# Antibody Fv designs against a DUF7832 domain-containing protein

Target, the DUF7832 domain-containing protein of Rhizocola hellebori: MIHNARKHVDSVEAERLPPDRAFVPAGFFFGWAVEAGLHNEEELLGDDVSGLLRRFSDRELTAARLFHSLAGMLDEETLNDSGYAFAEDYVGWNAGQYFDDFRQLLARQLPTVWHVEDTWANYDRMKAQIEARYRTWLQHNP

Starting heavy and light chains, each numbered sequentially: VH: EVQLVESGGGLVQPGGSLRLSCAASGFDLEDHRIHWVRQAPGKGLEWVASIKSVYGRIYYADSVKGRFTISADTSKNTAYLQMNSLRAEDTAVYYCARDLGKTGLDYWGQGTLVTVSS VL: DIQMTQSPSSLSASVGDRVTITCRASQSVSNRLAWYQQKPGKAPKLLIYSASSLYSGVPSRFSGSRSGTDFTLTISSLQPEDFATYYCQQMKSRLLTFGQGTKVEIK

The two are predicted to dock like this:
């Protein structure tokens, strides 16, 4: 298991923010992973899941809400092998670089990362950063 | 310290029922897939069931499907195996184990013995 | 179901011997294979995960390798504490399966 966003709900509530903000930072990573084909298609099955993925693809559902609806975890059941390997290096406890990138790009003028709003503009900015990190990571992890 | 402790084993007649418990400590049960694995006396290991409680995703071996029910109570950090319609071939030591998430069961309990005999 | 055929079922060896145990999958399991050690009256212990990765705290004399659907556990220099039964196990499927085990006995 790499990240469980459910464990941050108390911290978000302590900031007097809507609980859904707990799912924004890792949700942006997961939304990018879905668009990159790095989600676990073998485990993410069923008509309800397919409907959520379609709504996300059509921008009718945000990445954070997709992520929350699918359990709010980055692990071996939401990411495929390649996605897990990248997330372990970039998002995992020892790397920590993802949350630093998220803070520097989207939260530099905010009190906490939980204050970042769930908007497509914020997602698109973070997605570009994640993609750049992924391309560099692939050069060192063929 | 990560620990798993099974309980609830015992002697039961064919057709009877038992409920096994797997109490987890040192980690949050909701973060990991939990497995039940059994071993009949003098025999090899046989996988029985697994649960990832946060997803509600459950799998059963064909030999127990329809008779056994795996569940979890995250507030008690405990997984359960409800065993109904027990048969002599269900006699085994039952282990619970934690999924590593990278192929492997990294922590196992001590096991609890279930004996199905008339 | 994915069947795991483990060989040999038993072997006798002396301290210091190189021991090789093999496991064949009935279909591709990628690198999703684990090796366990079990001593009598004890729970299994994870030795190797992801076919070739050494689990934390496991001595470096243990190693795993893969060639297609064939998997090998090697003990480079057998120690007294290594006399046990060894199991392979696939985790490609959520319906996990074990090999039948290999008992390593003192010669």
């Amino acid at each position: 298991m790499i990240h469980n966003a459910r464990k941050h709900v108390d911290s978000v509530e302590a900031e007097r923010l809507p609980p859904d903000r707990a799912f924004v930072p890792a949700g942006f990573f997961f939304g990018w992973a879905v668009e990159a084909g790095l989600h676990n298609e073998e485990e993410l099955l069923g008509d309800d899941v397919s409907g959520l993925l379609r709504r996300f693809s059509d921008r009718e559902l945000t990445a954070a809400r997709l992520f929350h609806s699918l359990a709010g975890m980055l692990d071996e059941e939401t990411l495929n092998d390649s996605g897990y390997a990248f997330a372990e290096d970039y998002v995992g406890w020892n790397a920590g670089q993802y949350f630093d990138d998220f803070r520097q790009l989207l939260a530099r003028q905010l009190p906490t990362v939980w204050h970042v709003e769930d908007t497509w503009a914020n997602y698109d900015r973070m997605k570009a950063q994640i993609e750049a990190r992924y391309r560099t990571w692939l050069q060192h992890n063929p | 310290e990560v620990q798993l402790v099974e309980s609830g084993g015992g002697l039961v007649q064919p057709g009877g029922s038992l409920r096994l418990s797997c109490a987890a400590s040192g980690f949050d049960l909701e973060d990991h897939r939990i497995h039940w694995v059994r071993q009949a006396p003098g025999k090899g290991l046989e996988w029985v069931a697994s649960i990832k409680s946060v997803y509600g995703r459950i799998y059963y071996a064909d030999s127990v499907k329809g008779r056994f029910t795996i569940s979890a109570d995250t507030s008690k950090n405990t997984a359960y195996l409800q065993m109904n319609s027990l048969r002599a071939e269900d006699t085994a030591v039952y282990y619970c184990a934690r999924d590593l998430g990278k192929t492997g069961l990294d922590y196992w309990g001590q096991g609890t013995l279930v004996t199905v005999s008339s | 179901d994915i069947q795991m055929t483990q060989s040999p079922s038993s072997l006798s060896a002396s301290v210091g011997d190189r021991v090789t145990i093999t496991c064949r999958a009935s279909q591709s399991v990628s690198n999703r294979l684990a090796w366990y050690q079990q001593k009598p009256g004890k729970a299994p212990k994870l030795l190797i995960y992801s076919a070739s990765s050494l689990y934390s705290g496991v001595p470096s004399r243990f190693s795993g390798s893969r060639s297609g659907t064939d998997f090998t556990l090697t003990i480079s220099s057998l120690q007294p504490e290594d006399f046990a039964t060894y199991y392979c196990q696939q985790m490609k499927s959520r319906l996990l399966t074990f090999g039948q085990g290999t008992k390593v006995e003192i010669k």

Every structure, gain, loss and unchanged result below was computed rather than measured.

## The acidic patch around target Glu77

Design 1 combined heavy R33K/light R32N/light R94N. Heavy Arg33 had formed a salt bridge with target Glu77, light Arg32 with Asp81, and light Arg94 with Glu43 and Glu77 (residues not marked heavy or light are the target's). Computed binding went down sharply, and no reliable complex emerged. Removing two positive charges and shortening a third probably left these carboxylates poorly matched.

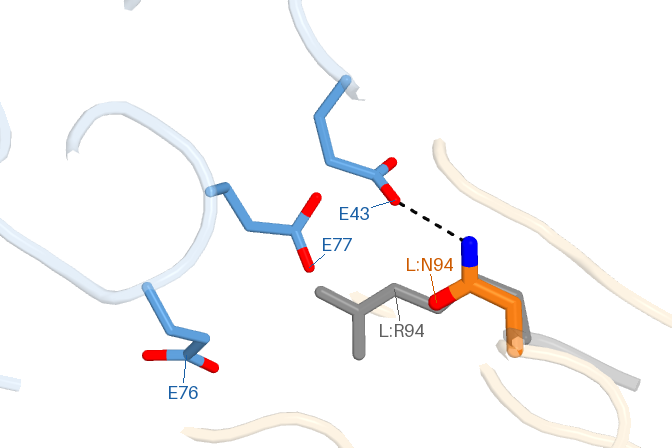
Light R94N near target Glu43, Glu76 and Glu77, with the old side chain gray, the new one orange and target residues blue. Here and below, any dashes link polar atoms that lie close in one sampled model; only those that persist from model to model count as bonds in the text.

Design 2 carried heavy E30I/heavy Y55H/light R94E. Heavy Glu30 had hydrogen-bonded to Asn4, and light Arg94 had paired with Glu43 and Glu77. Heavy Tyr55 had rested against Ala71, Asp75, Glu77 and Thr78, hydrogen-bonding to Asp75. The predicted loss was large, with the binder's placement uncertain. Repulsion between light Glu94 and the target glutamates was one plausible cause.

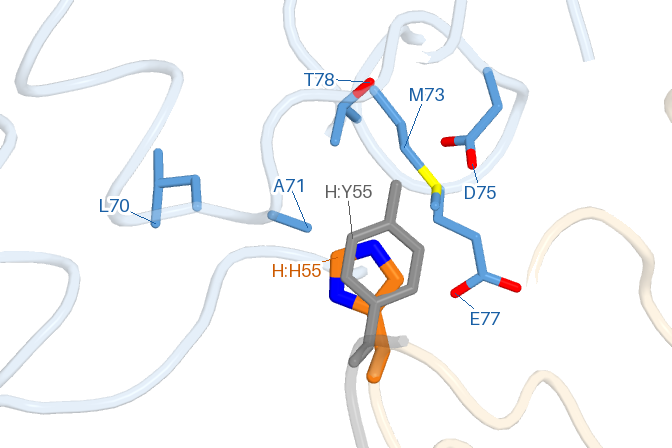
Heavy Y55H among target Ala71, Asp75, Glu77 and Thr78.

In design 3, heavy K52W/Y59G/G101E replaced a lysine paired with Asp75 and Glu76, a tyrosine hydrogen-bonded to Glu43, and a glycine that grazed Glu76 and Tyr84. It was far inferior by the score and gave no dependable structure. Losing a cation while adding an anion presumably suited this acidic surface badly.

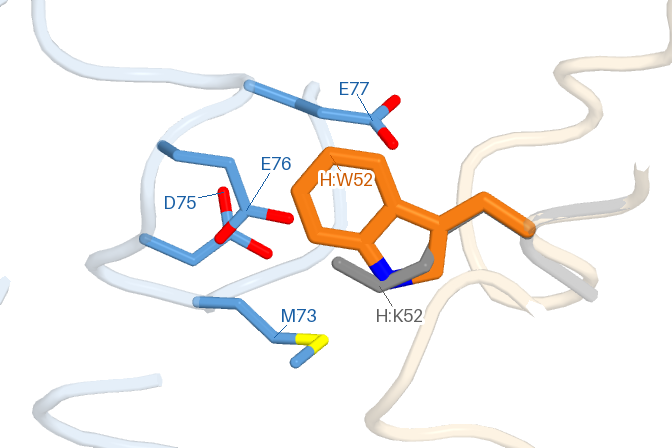
Heavy K52W laid onto the parent's pose beside target Asp75, Glu76 and Glu77.

Design 4 paired heavy K52I/light S53N. Heavy Lys52 had bridged Asp75 and Glu76 and leaned on Glu77, whereas light Ser53 had no consistent target contact. The modelled interface deteriorated severely, leaving no trustworthy pose. The heavy edit was the likelier cause, since isoleucine cannot compensate clustered carboxylates.

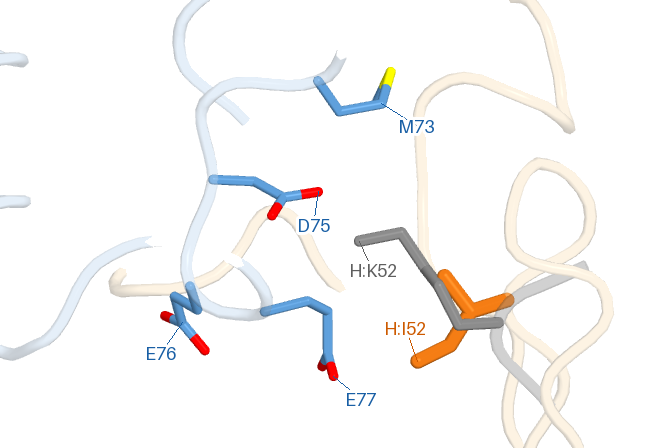
Heavy K52I facing target Asp75, Glu76 and Glu77.

## The heavy loops and light position 94

Design 5 introduced heavy D31E/K52R/V54I. Heavy Asp31 had touched Met1, hydrogen-bonded to Asn4 and paired with Lys7. Heavy Lys52 had engaged Asp75, Glu76 and Glu77, and heavy Val54 had lain against Arg6 and Met73. Computed binding went up, and this became the parent sequence. Heavy Glu31 kept the aspartate's contacts, heavy Arg52 extended its salt bridges to Glu77, and heavy Ile54 also reached Ala71. Heavy Glu30 exchanged its bond to Asn4 for contacts with Arg6 and Met73. Arginine's broad guanidinium group may have spanned the acidic loop better, although no edit was tested alone.

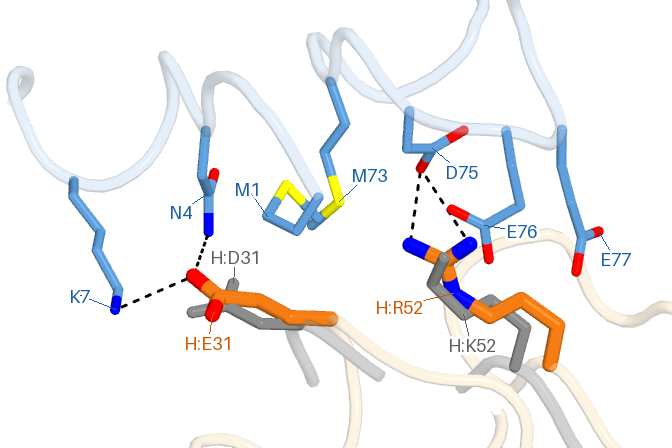
Heavy K52R and D31E with target Met1, Asn4, Lys7, Asp75, Glu76 and Glu77.

Design 6 applied heavy E31K/heavy Y55P/light R94M. Heavy Glu31 had contacted Met1, Asn4 and Lys7, heavy Tyr55 the stretch from Ala71 to Thr78, and light Arg94 both Glu43 and Glu77. A large predicted loss followed, and the complex could not be placed reliably. Like charges meeting at Lys7, the missing aromatic ring and the lost cation could each have contributed.

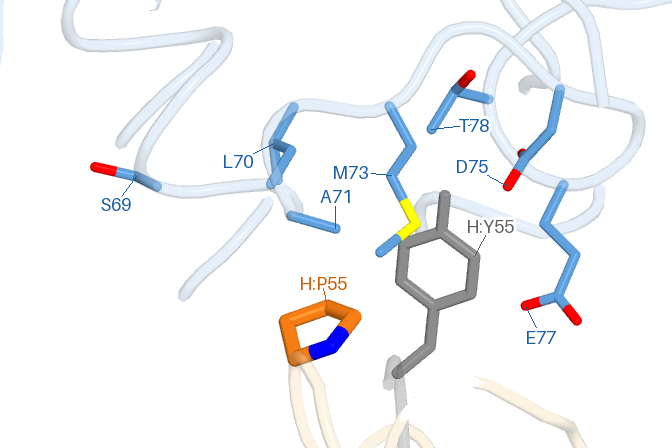
Heavy Y55P beside target Ala71, Asp75, Glu77 and Thr78.

Design 7 made the edits heavy G101K/light R94K. The glycine, in CDR-H3, had only brushed Glu76, while the arginine had paired with Glu43 and Glu77. The design was superior by the score and became the parent sequence. Heavy Lys101 lay against Tyr84 and formed a salt bridge with Glu88, and light Lys94 retained only the pairing with Glu43. Heavy Arg57 and Lys102 gained hydrogen bonds to the backbone of Glu77 and Glu76, respectively, while heavy Arg52 lost its bridge to Glu77. The benefit could have come from either edit or from this rearrangement.

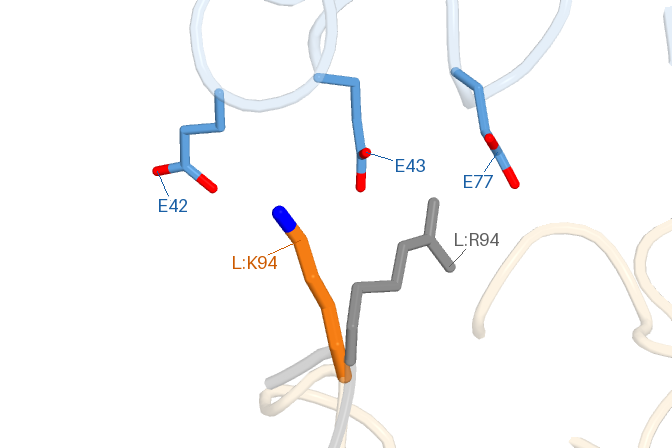
Light R94K near target Glu42, Glu43 and Glu77.

## CDR-H3 and the target's two ends of the site

Design 8 comprised heavy E31D/heavy K102Y/light K94R. Heavy Glu31 had contacted Met1, Asn4 and Lys7. Heavy Lys102 had bonded to the Glu76 backbone and, like light Lys94, paired with Glu43. Computed binding fell steeply. The two reversions kept their polar contacts, while heavy Tyr102 touched Glu76 and hydrogen-bonded to Glu77 but had neither the lysine's salt bridge nor its backbone bond. This suggested that an aromatic ring was a poor substitute for the ammonium group.

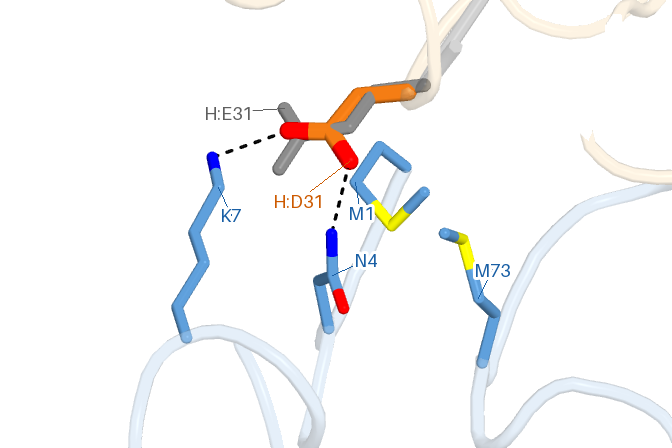
Heavy E31D with target Met1, Asn4, Lys7 and Met73.

In design 9, heavy E31L/Y55F/K101V altered the residues that had paired with Lys7, hydrogen-bonded to Asp75 and paired with Glu88, respectively. The design was much inferior by the score, with no credible bound arrangement. None of the replacements could make those polar bonds, and their hydrophobic surface apparently offered little in exchange.

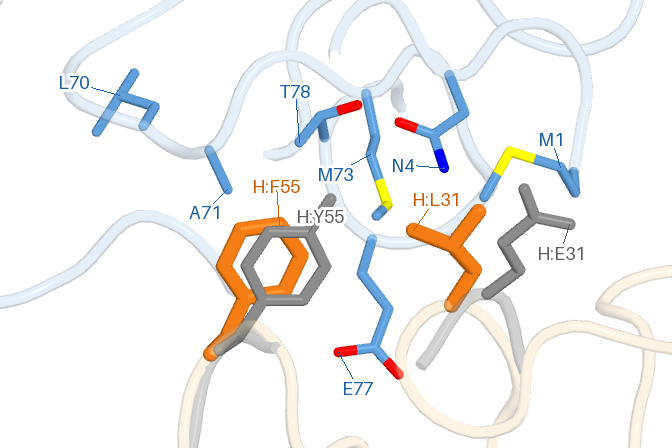
Heavy Y55F and E31L laid onto the parent's pose near target Met1, Asn4, Ala71, Glu77 and Thr78.

Design 10 tested heavy D99Q/light V29I. Heavy Asp99 had sat close to the like-charged Glu76, and light Val29 had made no regular contact with the target. Computed binding was essentially unchanged, and the parent sequence was retained. Heavy Gln99 only skimmed Glu76, and light Ile29 stayed out of contact. Heavy Lys102 left Glu43 for Asp81, Tyr84 and the Leu79 backbone. Relieving the apparent repulsion brought no net benefit in this setting.

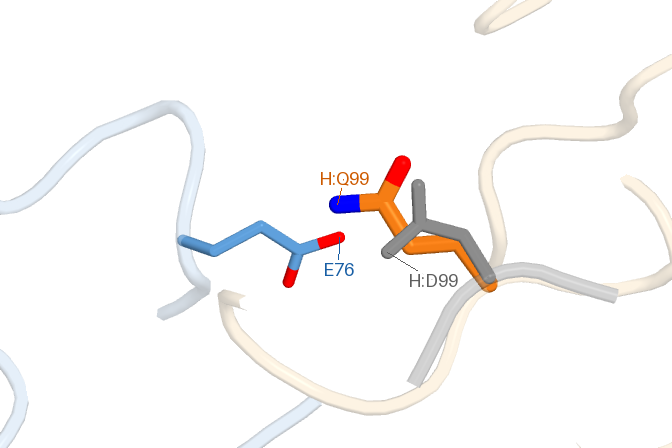
Heavy D99Q next to target Glu76.

Design 11 used heavy D99Q/heavy K101G/light V29I, repeating the previous pair and replacing the lysine that had contacted Tyr84 and Glu88. The modelled interface improved, and all three edits passed into the parent sequence. Heavy Gly101 made only glancing contacts, but heavy Arg52 regained salt bridges with Glu76 and Glu77, and heavy Lys102 again engaged Asp81 and the Leu79 backbone. Comparison with design 10 attributed the gain to heavy K101G in this background. Glycine may have let neighbouring residues settle more favorably, outweighing the lost bridge to Glu88.

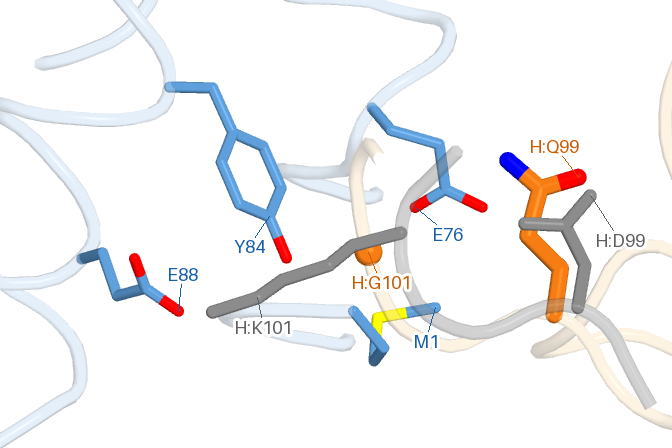
Heavy K101G and D99Q with target Met1, Glu76, Tyr84 and Glu88.

## CDR-H2 and its neighbours

Design 12 joined heavy Y55T/K102R. The tyrosine had covered Ala71, Asp75, Glu77 and Thr78, and the lysine had paired with Asp81 and bonded to the backbone of Glu76 and Leu79. The result was a large predicted loss. Heavy Thr55 hardly reached Ala71 and Glu77, and heavy Arg102 kept the salt bridge without the backbone bonds. Heavy Glu30, Arg52 and Arg57 also lost salt bridges. Threonine was probably too short to replace either the tyrosine's ring or its hydroxyl.

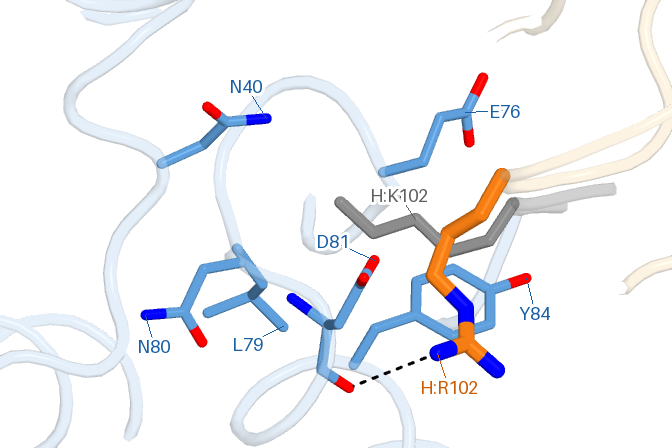
Heavy K102R among target Glu76, Leu79, Asp81 and Tyr84.

Design 13 contained heavy I54L/Y55F/R57Y. Heavy Ile54 had rested on Met73, heavy Tyr55 had hydrogen-bonded to Asp75, and heavy Arg57 had bridged Glu43 and Glu77 while bonding to the Glu43 backbone. Computed binding went down markedly. Heavy Leu54 lay against Arg6 and Ala71 instead, heavy Phe55 touched only Ala71 and Glu77, and heavy Tyr57 grazed Glu43 and Leu45. The missing hydroxyl and positive charge likely both mattered.

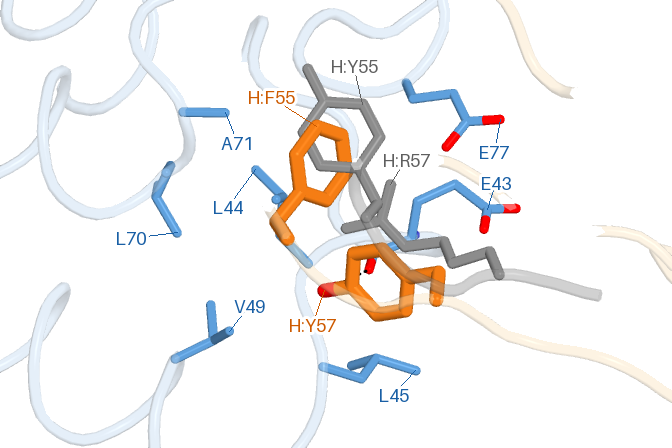
Heavy Y55F and R57Y near target Glu43, Leu45, Ala71 and Glu77.

In design 14, heavy R33F/R57S replaced two arginines that had both paired with Glu77, the second also with Glu43. The modelled interface deteriorated greatly. Heavy Phe33 scarcely met Glu77, heavy Ser57 made no lasting contact, and heavy Tyr59 lost its bond to Glu43. Light Lys94 picked up a salt bridge to Glu77, apparently too little to offset the lost charges.

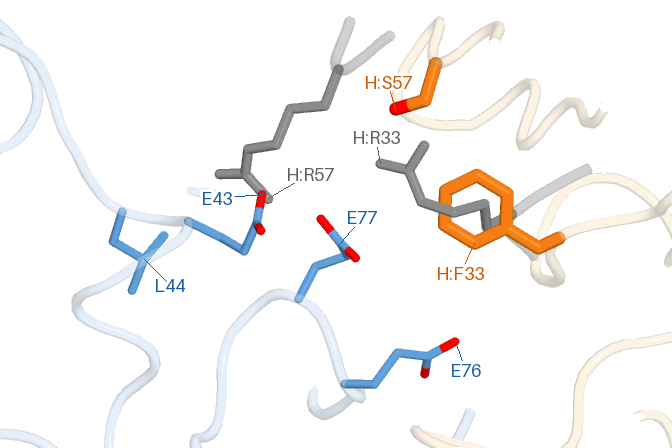
Heavy R57S and R33F with target Glu43, Glu76 and Glu77.

Design 15 brought together heavy Y59D/G101Y/K102R. Heavy Tyr59 had hydrogen-bonded to Glu43, heavy Gly101 had lightly touched Met1, Glu76 and Tyr84, and heavy Lys102 had engaged Glu76, Leu79, Asp81 and Tyr84. The design was inferior by the score. Heavy Asp59 lost contact with the target, and heavy Tyr101 lay against Tyr84. Heavy Arg102 preserved the salt bridge and backbone bonds this time, though heavy Arg52 lost its bridge to Glu76. Replacing a hydrogen-bond donor with a carboxylate near Glu43 was a plausible cost.

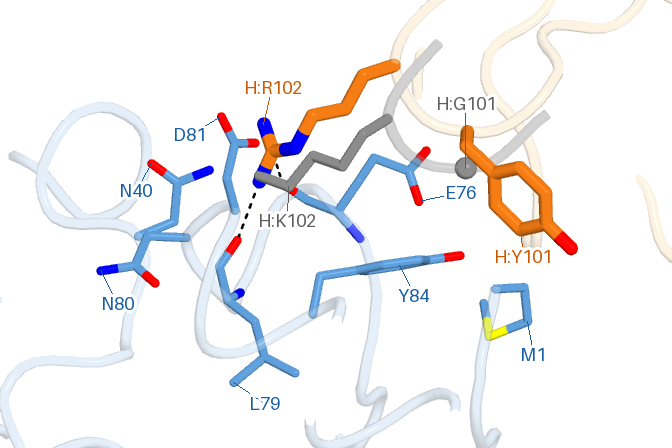
Heavy K102R and G101Y beside target Glu76, Leu79, Asp81 and Tyr84.

Design 16 consisted of heavy D28E/Y55F/Y59F. The aspartate had paired with Lys7, and the tyrosines had hydrogen-bonded to Asp75 and Glu43, respectively. Despite the conservative edits, the predicted loss was large. Heavy Glu28 only brushed Lys7, heavy Phe55 shifted to Leu70 and Ala71, and heavy Phe59 disengaged. The hydroxyls seemed to hold both rings against the acidic surface, though the lost salt bridge may also have counted.

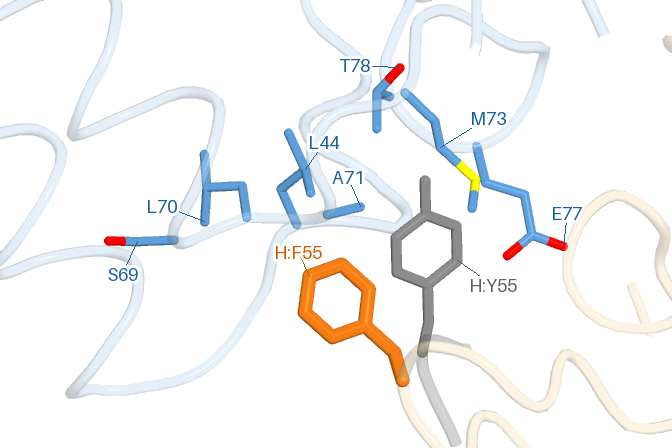
Heavy Y55F near target Leu70, Ala71, Glu77 and Thr78.

Design 17 carried heavy I54W/R57N/G101N. The isoleucine had rested on Met73, the arginine had linked Glu43 and Glu77, and the glycine had made only faint contacts. Computed binding dropped substantially. Heavy Trp54 covered Arg6, Ala71 and Met73, while heavy Asn57 managed only a hydrogen bond to Glu43 and heavy Asn101 remained peripheral. Heavy Arg52 and Lys102 each lost a bond to Glu76. The extra hydrophobic contact apparently could not repay the lost charged interactions.

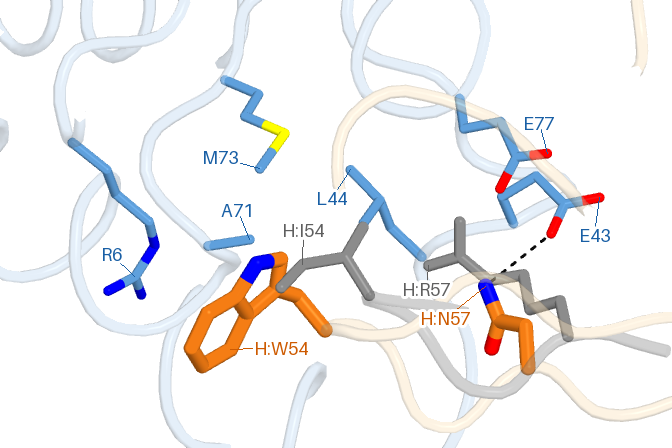
Heavy R57N and I54W with target Arg6, Glu43, Ala71, Met73 and Glu77.

## The complete interface

Design 11 was the best overall, with a large predicted gain over the start and a confidently modelled interface. It carried heavy D31E/K52R/V54I/D99Q and light V29I/R94K, with heavy position 101 restored to glycine.

Final sequences: VH: EVQLVESGGGLVQPGGSLRLSCAASGFDLEEHRIHWVRQAPGKGLEWVASIRSIYGRIYYADSVKGRFTISADTSKNTAYLQMNSLRAEDTAVYYCARQLGKTGLDYWGQGTLVTVSS VL: DIQMTQSPSSLSASVGDRVTITCRASQSISNRLAWYQQKPGKAPKLLIYSASSLYSGVPSRFSGSRSGTDFTLTISSLQPEDFATYYCQQMKSKLLTFGQGTKVEIK

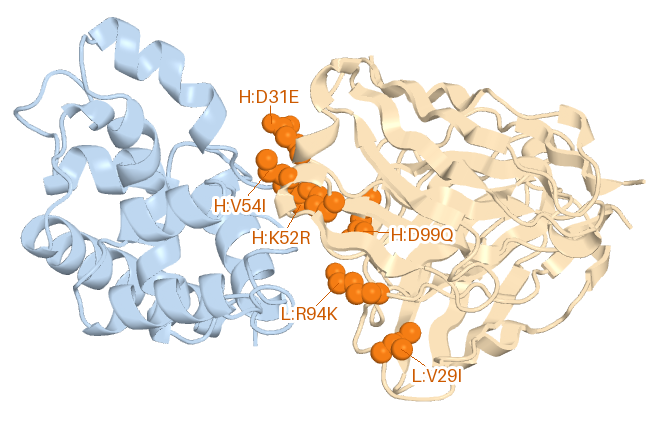
The final complex, with the target pale blue, the binder pale orange and side chains differing from the start as orange spheres.

The predictions favored long, positively charged side chains facing the target's acidic residues: heavy Arg52 at Asp75, Glu76 and Glu77, heavy Arg33 at Glu77, heavy Arg57 between Glu43 and Glu77, light Lys94 at Glu43, and heavy Lys102 and light Arg32 at Asp81. The target's basic N-terminal region called for the opposite charge, supplied by heavy Asp28, Glu30 and Glu31 at Arg6 and Lys7.

They also favored tyrosines at heavy positions 55 and 59, with hydroxyls bonded to Asp75 and Glu43, and a medium-sized hydrophobic residue at heavy 54 against Met73. Glycine suited heavy 101 once heavy Gln99 and light Ile29 were present. Because edits came in groups, most single-position preferences remained inferences. The changes to avoid, by these predictions, were neutralizing or reversing the paired charges, removing the tyrosine hydroxyls, and trading polar bonds for hydrophobic bulk.